The target was a putative bacterial pterin-4-alpha-carbinolamine dehydratase.

Target sequence: MSDILSRDEIDDALGKLEGWHHFPDEPSIKKSFEFKSFVRAFGFMSQVALLAEKQNHHPDWSNSYNKLQISLSSHDVNAITTRDIRLATSIEKLPR

Starting antibody Fv, numbered sequentially along each chain: VH: QITLKESGPTLVKPTQTLTLTCTFSGFPLNDVLMGISWIRQPPGKALEWLASIYYRDRKRYNPSLKSRLTVTKDTSKNQVVLTMTNMDPVDTATYYCARRDFDFFSYWGQGTLVTVSS VL: DIQMTQSPSSLSTSVGDRVTITCRASQDIGGILAWYQQKPGKAPKLLIYDADDLASGVASRFSGSGSGTDFTFTISSLQPEDVATYFCQQDYSGAITFGQGTKLEIK

In silico complex, binder last:
């Protein structure tokens, strides 16, 4: 299900998602991660890729060595939707 | 323990408006991905989703029935109310309320049979 | 709307047999699929969510698999209490839709 979330709904969701941020005028939620090594960062990305494929919802992300930035947005509606919050919630349950 | 229970009339005449109440307990409705939904099942037939309502009053309606449906909630009473206008004999069904967790229905009420006939 | 086509529509088999039910979506839904069991006169019960995740308290003989458009529900060894109708359900986009159901009986 892909419902556009209101500002209040985004704020409530981010209150439960430590380190995820929504900046004004950006239709995305973002989090930065840092790992002990490249291999650990890539391993984490591989697990996120499996979640993304299962949920048919894929992040915009960048990786530089042990650092990972994940941005979630619903490009088809240029907004933050329930799909973005679901994927972020699932990512937070992954082991690091 | 999580429970949901449907209440309302069991017999409605054609053209009348149906009003059903779902009373739920054992959980707070406080997550943007959690909702209360109405689903119906005509005797011997497939389930048909009608409407969903979420914590911040976000609502979804089955597009084929949207003009006939209204869903509202009263959080202070743990109640969700479905209104369906212009009832017809083809609307005879068991009406369920269910807790929606993300993309699926994890807890269901027992259902209430609503018969639409003259 | 995304159409969910189940097969077979009914199935009669013996206690201990492996049961397989399939569900096909009219478009790619990823893994956004659930399976429900409904016994006569009762509400549906969630068995499998996200295509292959077992719901809490559900016996391990039940399983699901698939992604995209083709999904499979399996009972590894049929038990007498598994007599029911089984439905798949999607909520990827648009209206939430259910399969027409598969009625499972014991010979």
């Amino acid at each position: 299900m892909s419902d556009i979330l209101s500002r209040d709904e985004i704020d409530d969701a981010l209150g439960k998602l430590e380190g995820w941020h929504h900046f004004p005028d950006e239709p995305s939620i973002k989090k930065s991660f840092e790992f002990k090594s490249f291999v650990r960062a890539f391993g984490f990305m591989s697990q996120v890729a499996l979640l993304a494929e299962k949920q048919n919802h894929h992040p915009d992300w960048s990786n530089s060595y042990n650092k990972l930035q994940i941005s979630l947005s619903s490009h088809d509606v240029n907004a933050i939707t329930t799909r973005d919050i679901r994927l972020a919630t699932s990512i937070e349950k992954l082991p690091r | 323990q999580i429970t949901l229970k449907e209440s309302g009339p069991t017999l409605v005449k054609p053209t009348q408006t149906l009003t059903l109440t779902c009373t739920f307990s054992g959980f707070p409705l406080n997550d943007v991905l959690m909702g209360i939904s109405w689903i119906r099942q005509p005797p011997g037939k497939a389930l048909e989703w009608l409407a969903s309502i979420y914590y911040r009053d976000r609502k979804r309606y089955n597009p084929s029935l949207k003009s006939r449906l209204t869903v509202t909630k009263d959080t202070s009473k743990n109640q969700v109310v479905l209104t369906m206008t212009n009832m017809d004999p083809v609307d005879t069904a068991t009406y369920y309320c269910a807790r929606r967790d993300f993309d699926f229905f994890s807890y269901w009420g027992q259902g209430t049979l609503v018969t639409v006939s003259s | 709307d995304i159409q969910m086509t189940q097969s077979p529509s009914s199935l009669s088999t013996s206690v201990g047999d492996r049961v397989t039910i399939t569900c096909r979506a009219s478009q790619d839904i990823g893994g956004i699929l659930a399976w429900y069991q409904q016994k006569p006169g009762k509400a549906p019960k969630l068995l499998i969510y996200d295509a292959d995740d077992l719901a809490s308290g559900v016996a391990s003989r039940f399983s699901g698999s698939g992604s995209g458009t083709d999904f499979t529900f399996t009972i590894s060894s049929l038990q007498p209490e598994d007599v029911a109708t089984y439905f798949c359900q999607q909520d990827y986009s648009g209206a939430i839709t259910f399969g027409q159901g598969t009625k499972l009986e014991i010979k």

All structures and binding effects described here were predicted by computation rather than measured.

## Design 1

Heavy-chain R58→I + light-chain D53→K altered two charged residues. R58 had lain against target D3, L5 and E9, forming salt bridges with both acids, while D53 had paired with target K54. The substitutions were predicted to weaken binding greatly, and the starting antibody remained the template. No reliable complex was modelled, but lost charge pairs and repulsion between lysines were plausible causes.

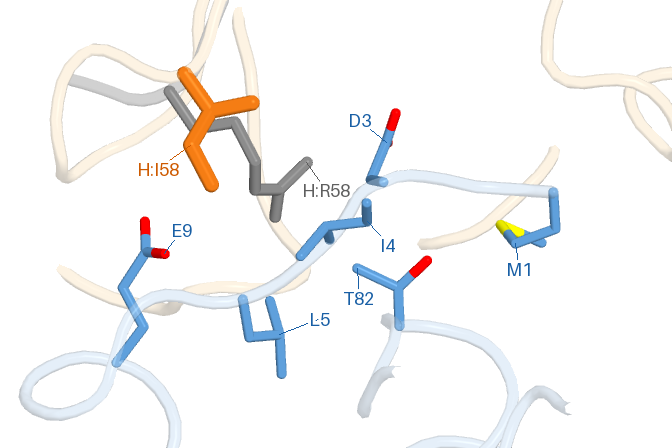
Heavy-chain R58→I near target D3, L5 and E9, with the old side chain in gray, the new one in orange and target residues in blue. The close-ups each come from a single predicted structure, whose polar contacts are dashed; some don't hold up in repeat predictions, and the text doesn't count them.

## Design 2

In heavy-chain N30→F + light-chain I32→L, the asparagine had hydrogen-bonded through its backbone to target K16, and the isoleucine had touched target Q55. Predicted binding was essentially unchanged, and the template was kept. Both contacts persisted, probably because a backbone bond depends little on the side chain and leucine closely resembles isoleucine.

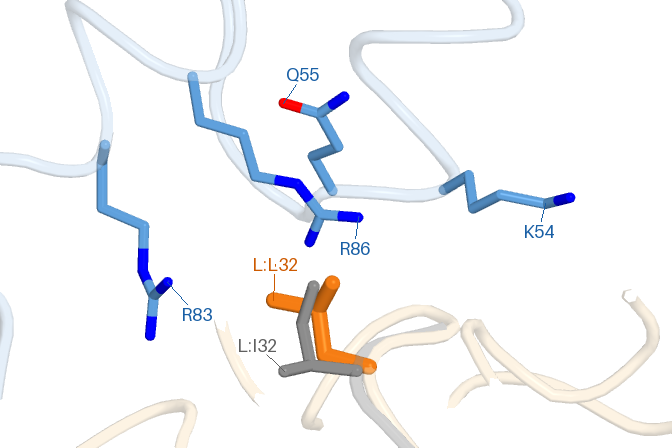
Light-chain I32→L with target K54, Q55, R83 and R86.

## Design 3

Light-chain G30→P + D50→R replaced a glycine that grazed target E53, K54 and N56 and an aspartate that formed a salt bridge with target R86. A large weakening of binding was predicted, and the pair was discarded. The antibody could not be placed with confidence. Arginine may have repelled target R86, although proline could also have distorted CDR-L1.

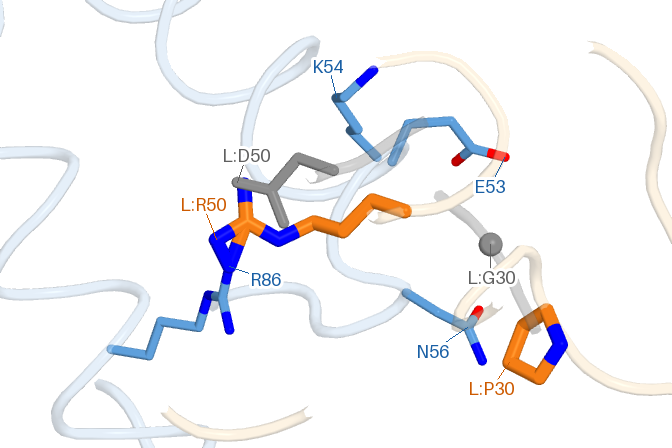
Light-chain G30→P + D50→R with target E53, K54, N56 and R86.

## Design 4

Heavy-chain V32→H + light-chain I32→D removed aliphatic side chains that had rested against target E9 and Q55, respectively. This combination was predicted to weaken binding severely and was not retained. No dependable structure emerged. Crowding by histidine or partial burial of the aspartate charge could have been responsible.

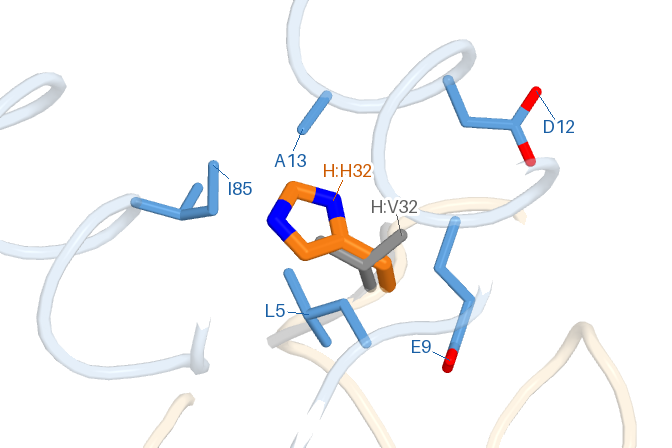
Heavy-chain V32→H among target L5, E9, D12, A13 and I85.

## Design 5

Light-chain G31→A added a methyl group to a residue whose backbone hydrogen-bonded to that of target K54. Binding was predicted to stay about the same, so the template kept glycine. Alanine preserved the bond and also packed against K54, an addition apparently too small to matter.

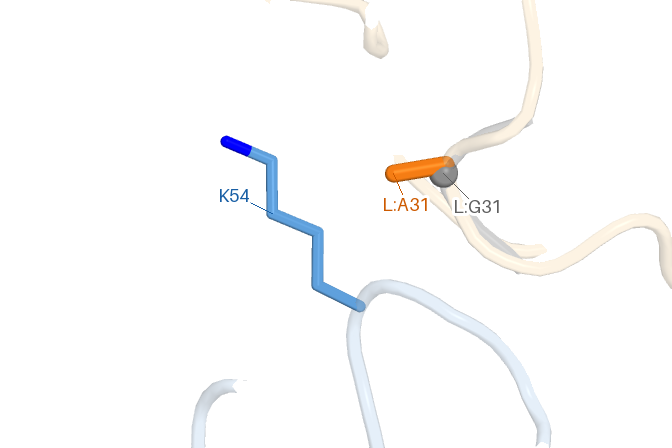
Light-chain G31→A beside target K54.

## Design 6

Heavy-chain F102→E replaced a CDR-H3 ring that had leaned on target R86. The substitution was predicted to strengthen binding, and this design became the template. Glutamate maintained the packing and added a salt bridge to R86, against which heavy-chain D103 now also packed. The arginine already paired with heavy-chain D103 and light-chain D50, yet this basic patch seemed to accommodate another acid better than an aromatic ring.

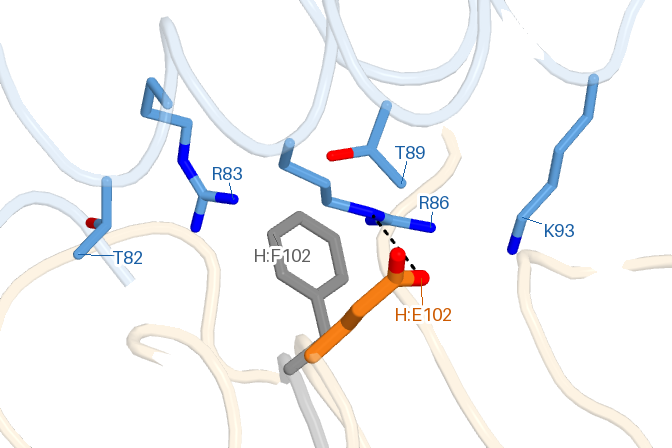
Heavy-chain F102→E with target T82, R83, R86, T89 and K93.

## Design 7

Heavy-chain Y54→F + Y55→K + R56→F + F104→W altered CDR-H2 and CDR-H3. Y54 had contacted target M1, and Y55 target D12. R56 had lain along target D8 and E9 and formed a salt bridge with D12, whereas F104 had no steady contact. Together, the substitutions were predicted to strengthen binding, and all four entered the template.

F54 still touched M1. K55 took over the salt bridge to D12, despite the nearby positive charge of target K16, and F56 covered D8, E9 and D12. W104 reached target R86. Elsewhere, heavy-chain V32 gained contact with D12 and heavy-chain D103 stopped packing against R86. Broader packing with a preserved charge pair may explain the gain, but no single substitution could be credited.

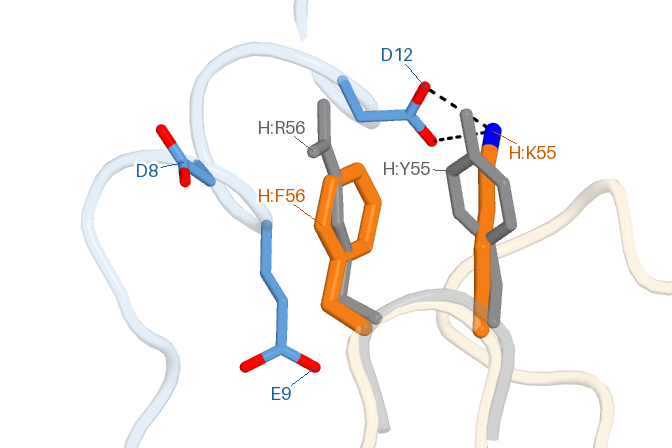
Heavy-chain Y55→K + R56→F with target D8, E9 and D12.

## Design 8

This design combined heavy-chain V32→N + L33→R + R60→Y with light-chain D91→I. V32 had touched target E9 and D12, and L33 had nestled against target T82, I85 and R86. R60 had contacted target M1 and paired with D3, while D91 had packed against M1 and made backbone hydrogen bonds to M1 and target R83. Predicted binding weakened sharply, and the template stood. Without a trustworthy complex the cause was uncertain, although an arginine introduced beside target R86 and the lost D3 salt bridge were both candidates.

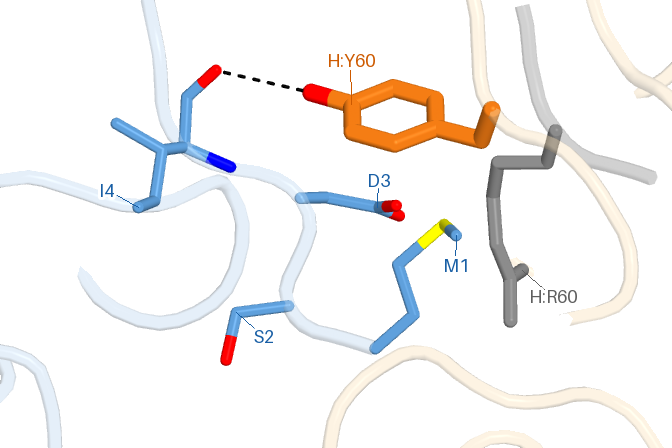
Heavy-chain R60→Y near target M1, S2, D3 and I4.

## Design 9

Light-chain A95→S changed a CDR-L3 residue with no stable target contact. It had no appreciable predicted effect on binding and was not adopted. Serine made no lasting contact either, which probably explained the tolerance.

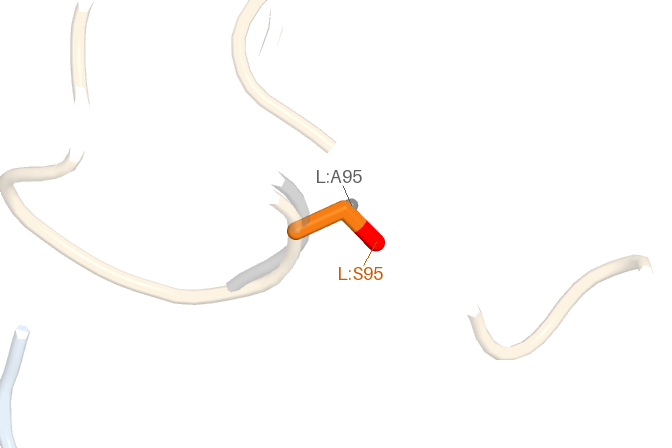
Light-chain A95→S, with no target residue close enough to be drawn.

## Design 10

Heavy-chain K55→H removed the lysine that paired with target D12 and lay near target K16. The prediction showed little change in binding, and lysine stayed. Histidine only brushed target E9 and D12, and heavy-chain V32 lost its D12 contact. Relief of repulsion from K16 may have offset the lost salt bridge.

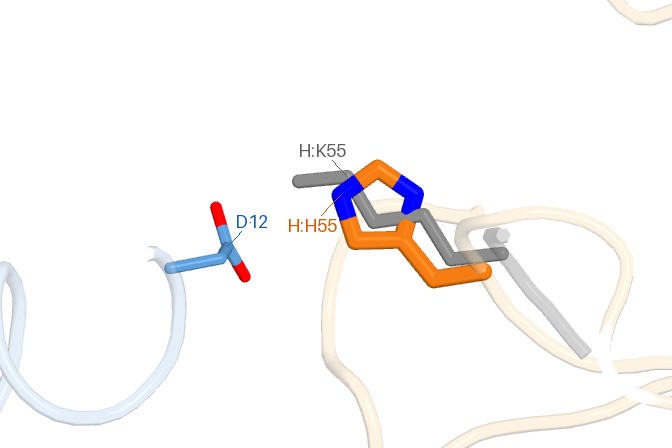
Heavy-chain K55→H beside target D12.

## Design 11

Light-chain Y92→D replaced a tyrosine that packed against and hydrogen-bonded to target N56, while its backbone bonded to target R83. Binding was predicted to hold steady, and the template was unchanged. Aspartate lost the packing but kept both hydrogen bonds, suggesting that the ring was dispensable.

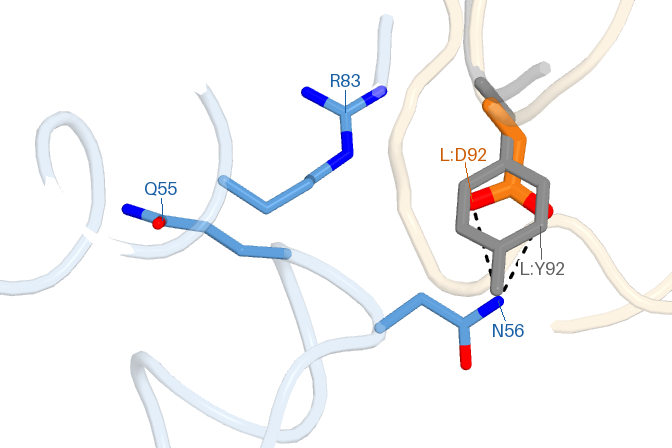
Light-chain Y92→D with target Q55, N56 and R83.

## Design 12

Heavy-chain D31→N neutralized an aspartate that, in this template, made only marginal contact with target K16. Predicted binding remained similar, so aspartate was retained. Asparagine skimmed target D12 and K16, while heavy-chain D103 regained packing with target R86 and heavy-chain V32 lost it with D12. The charge at this position appeared to contribute little.

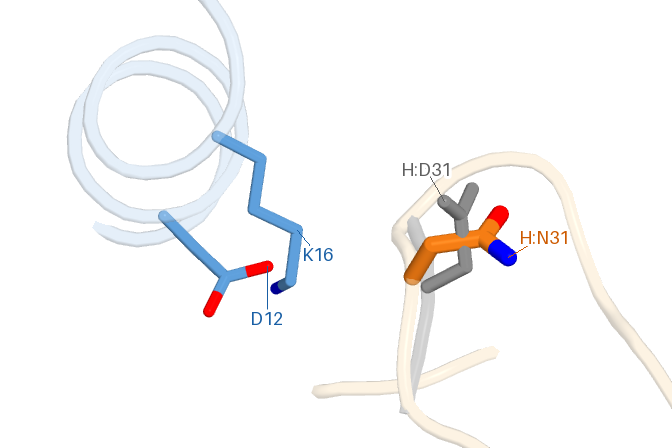
Heavy-chain D31→N near target D12 and K16.

## Design 13

Heavy-chain R58→S shortened the CDR-H2 side chain that spanned target D3, L5 and E9 and paired with both acids. This substitution alone was predicted to weaken binding greatly, and it was rejected. Serine offered only a hydrogen bond to E9, and heavy-chain F54, R60 and R100 all lost their packing against target M1. The arginine's reach and charge probably anchored the target's N-terminal segment, consistent with the result of design 1, which placed isoleucine here.

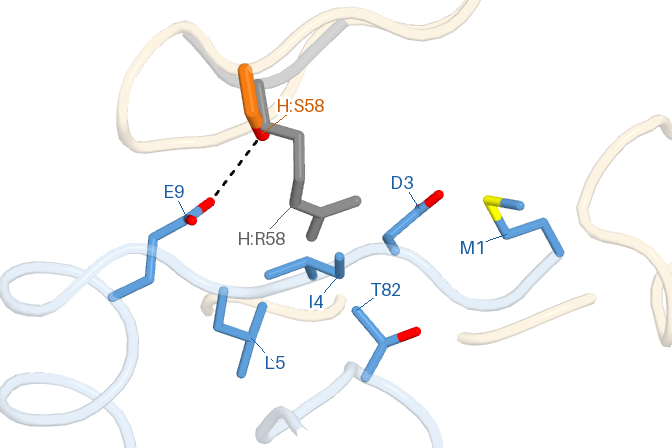
Heavy-chain R58→S with target M1, D3, L5 and E9.

## Design 14

Heavy-chain L33→Y + light-chain D28→L replaced the leucine seated against target T82, I85 and R86 and an aspartate at the fringe of target N56. Much weaker binding was predicted, and neither substitution was kept. Tyrosine packed only against I85, and the new leucine remained peripheral. Heavy-chain V32 lost contact with target D12, as did heavy-chain F54 and R60 with target M1, although light-chain D50 gained a backbone hydrogen bond to target K54. The tyrosine may have been too bulky and shifted the interface, but it was not tested alone.

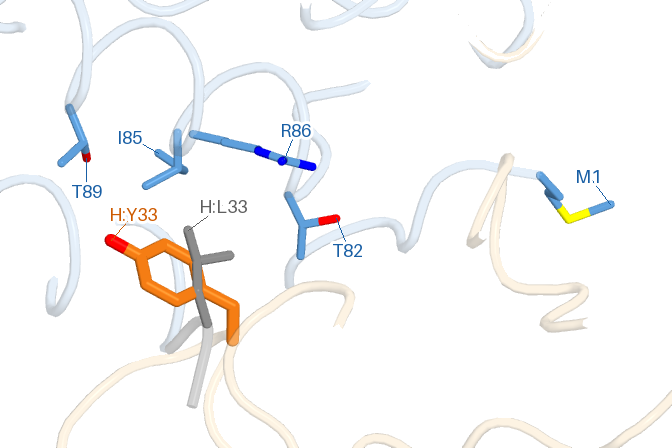
Heavy-chain L33→Y among target M1, T82, I85, R86 and T89.

## Design 15

In heavy-chain M34→V + K55→H + E102→R + W104→Y, M34 had lacked a steady contact and K55 had paired with target D12. E102 and W104 had both packed against target R86, with E102 also forming a salt bridge. The set was predicted to weaken binding severely, leaving the template in place.

R102 still touched R86 but brought like charges together. Neither V34 nor Y104 engaged the target steadily, and H55 made only glancing contacts. Heavy-chain V32, F54 and R58 lost packing with target D12, M1 and D3, respectively. Because K55→H alone had been tolerated and an acid at position 102 favored, charge reversal was the likeliest cause, though it was not isolated.

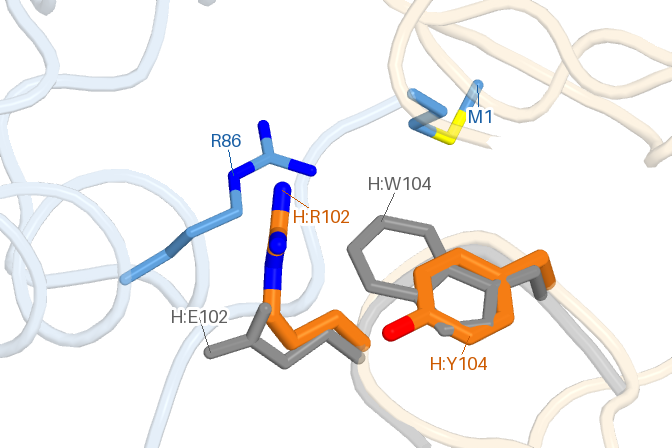
Heavy-chain E102→R + W104→Y with target M1 and R86.

## Design 16

Heavy-chain I36→V + R100→L changed an isoleucine without steady target contact and a CDR-H3 arginine that touched target M1. The pair was predicted to strengthen binding and was carried into the template. Neither new residue contacted the target consistently, so the contacts did not explain the gain. Altered loop support or removal of a positive charge near the target's amino terminus remained conjectures.

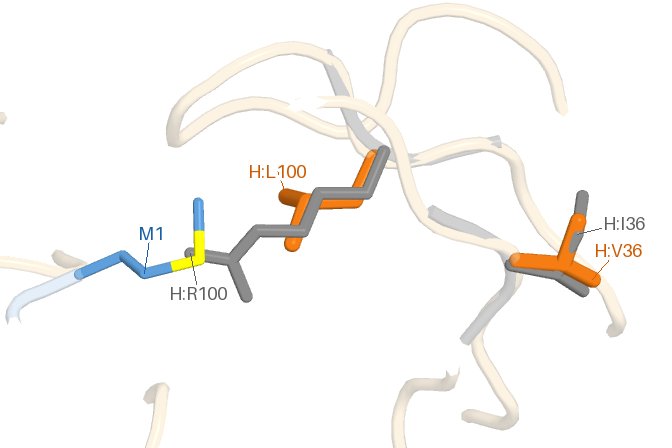
Heavy-chain I36→V + R100→L with target M1.

## Design 17

Heavy-chain D31→M + R60→S removed two salt bridges present in this template, from D31 to target K16 and from R60 to target D3. R60 had also packed against target M1 and D3. The substitutions were predicted to weaken binding and were dropped. Methionine rested against K16, serine hydrogen-bonded to D3, and heavy-chain V32 gained contact with target L5. Since neutralizing D31 had mattered little in an earlier template, losing R60 was the more likely cause.

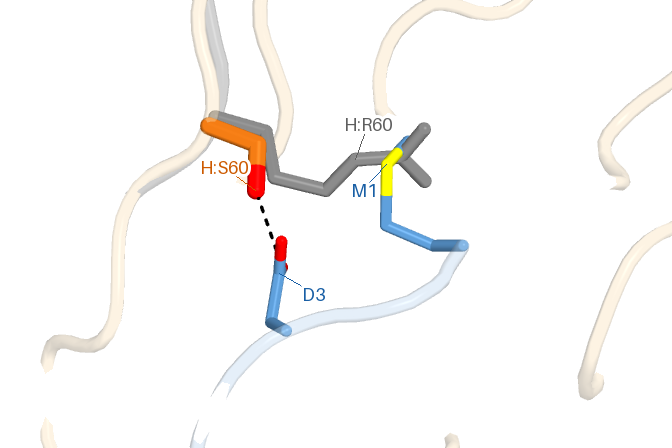
Heavy-chain R60→S near target M1 and D3.

## Final design and target preferences

Design 16 was the best overall and was predicted to bind far more strongly than the starting antibody, with a confidently modelled interface. It carried heavy-chain I36→V + Y54→F + Y55→K + R56→F + R100→L + F102→E + F104→W and an unchanged light chain.

Final sequence: VH: QITLKESGPTLVKPTQTLTLTCTFSGFPLNDVLMGVSWIRQPPGKALEWLASIFKFDRKRYNPSLKSRLTVTKDTSKNQVVLTMTNMDPVDTATYYCARLDEDWFSYWGQGTLVTVSS VL: DIQMTQSPSSLSTSVGDRVTITCRASQDIGGILAWYQQKPGKAPKLLIYDADDLASGVASRFSGSGSGTDFTFTISSLQPEDVATYFCQQDYSGAITFGQGTKLEIK

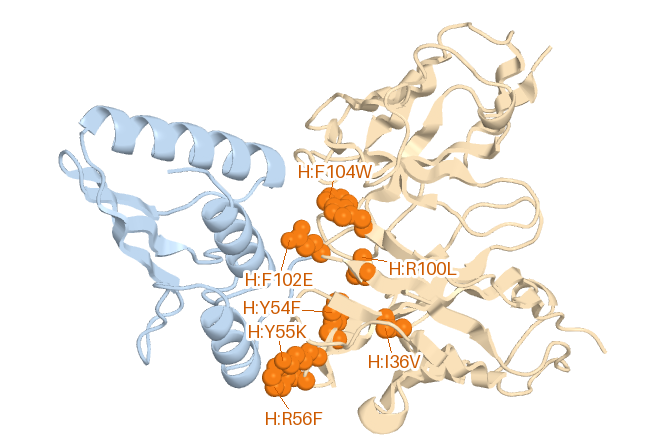
The whole final complex, with the target in pale blue, the antibody in pale orange and side chains that differ from the start as orange spheres.

The predictions favored a binder that complemented two oppositely charged regions of the target. Target D3 and E9 called for a long, positive side chain at heavy-chain position 58, probably supported by heavy-chain R60. Target R86 favored acids, most clearly heavy-chain E102, alongside heavy-chain D103 and light-chain D50, while light-chain D52 and D53 paired with target K54. Modest aliphatic residues appeared to suit heavy-chain positions 32 and 33 and light-chain position 32. Heavy-chain F54, K55, F56 and W104 were favored as a group, as was the heavy-chain pair V36 and L100. Heavy-chain position 30 and light-chain positions 31 and 92, which bonded through their backbones, tolerated the side chains tried.

The predictions argued most directly against shortening heavy-chain R58. On the less certain evidence of combined substitutions, they also disfavored positive charges facing target R86 or K54, bulky or polar replacements at the aliphatic positions, and loss of heavy-chain R60.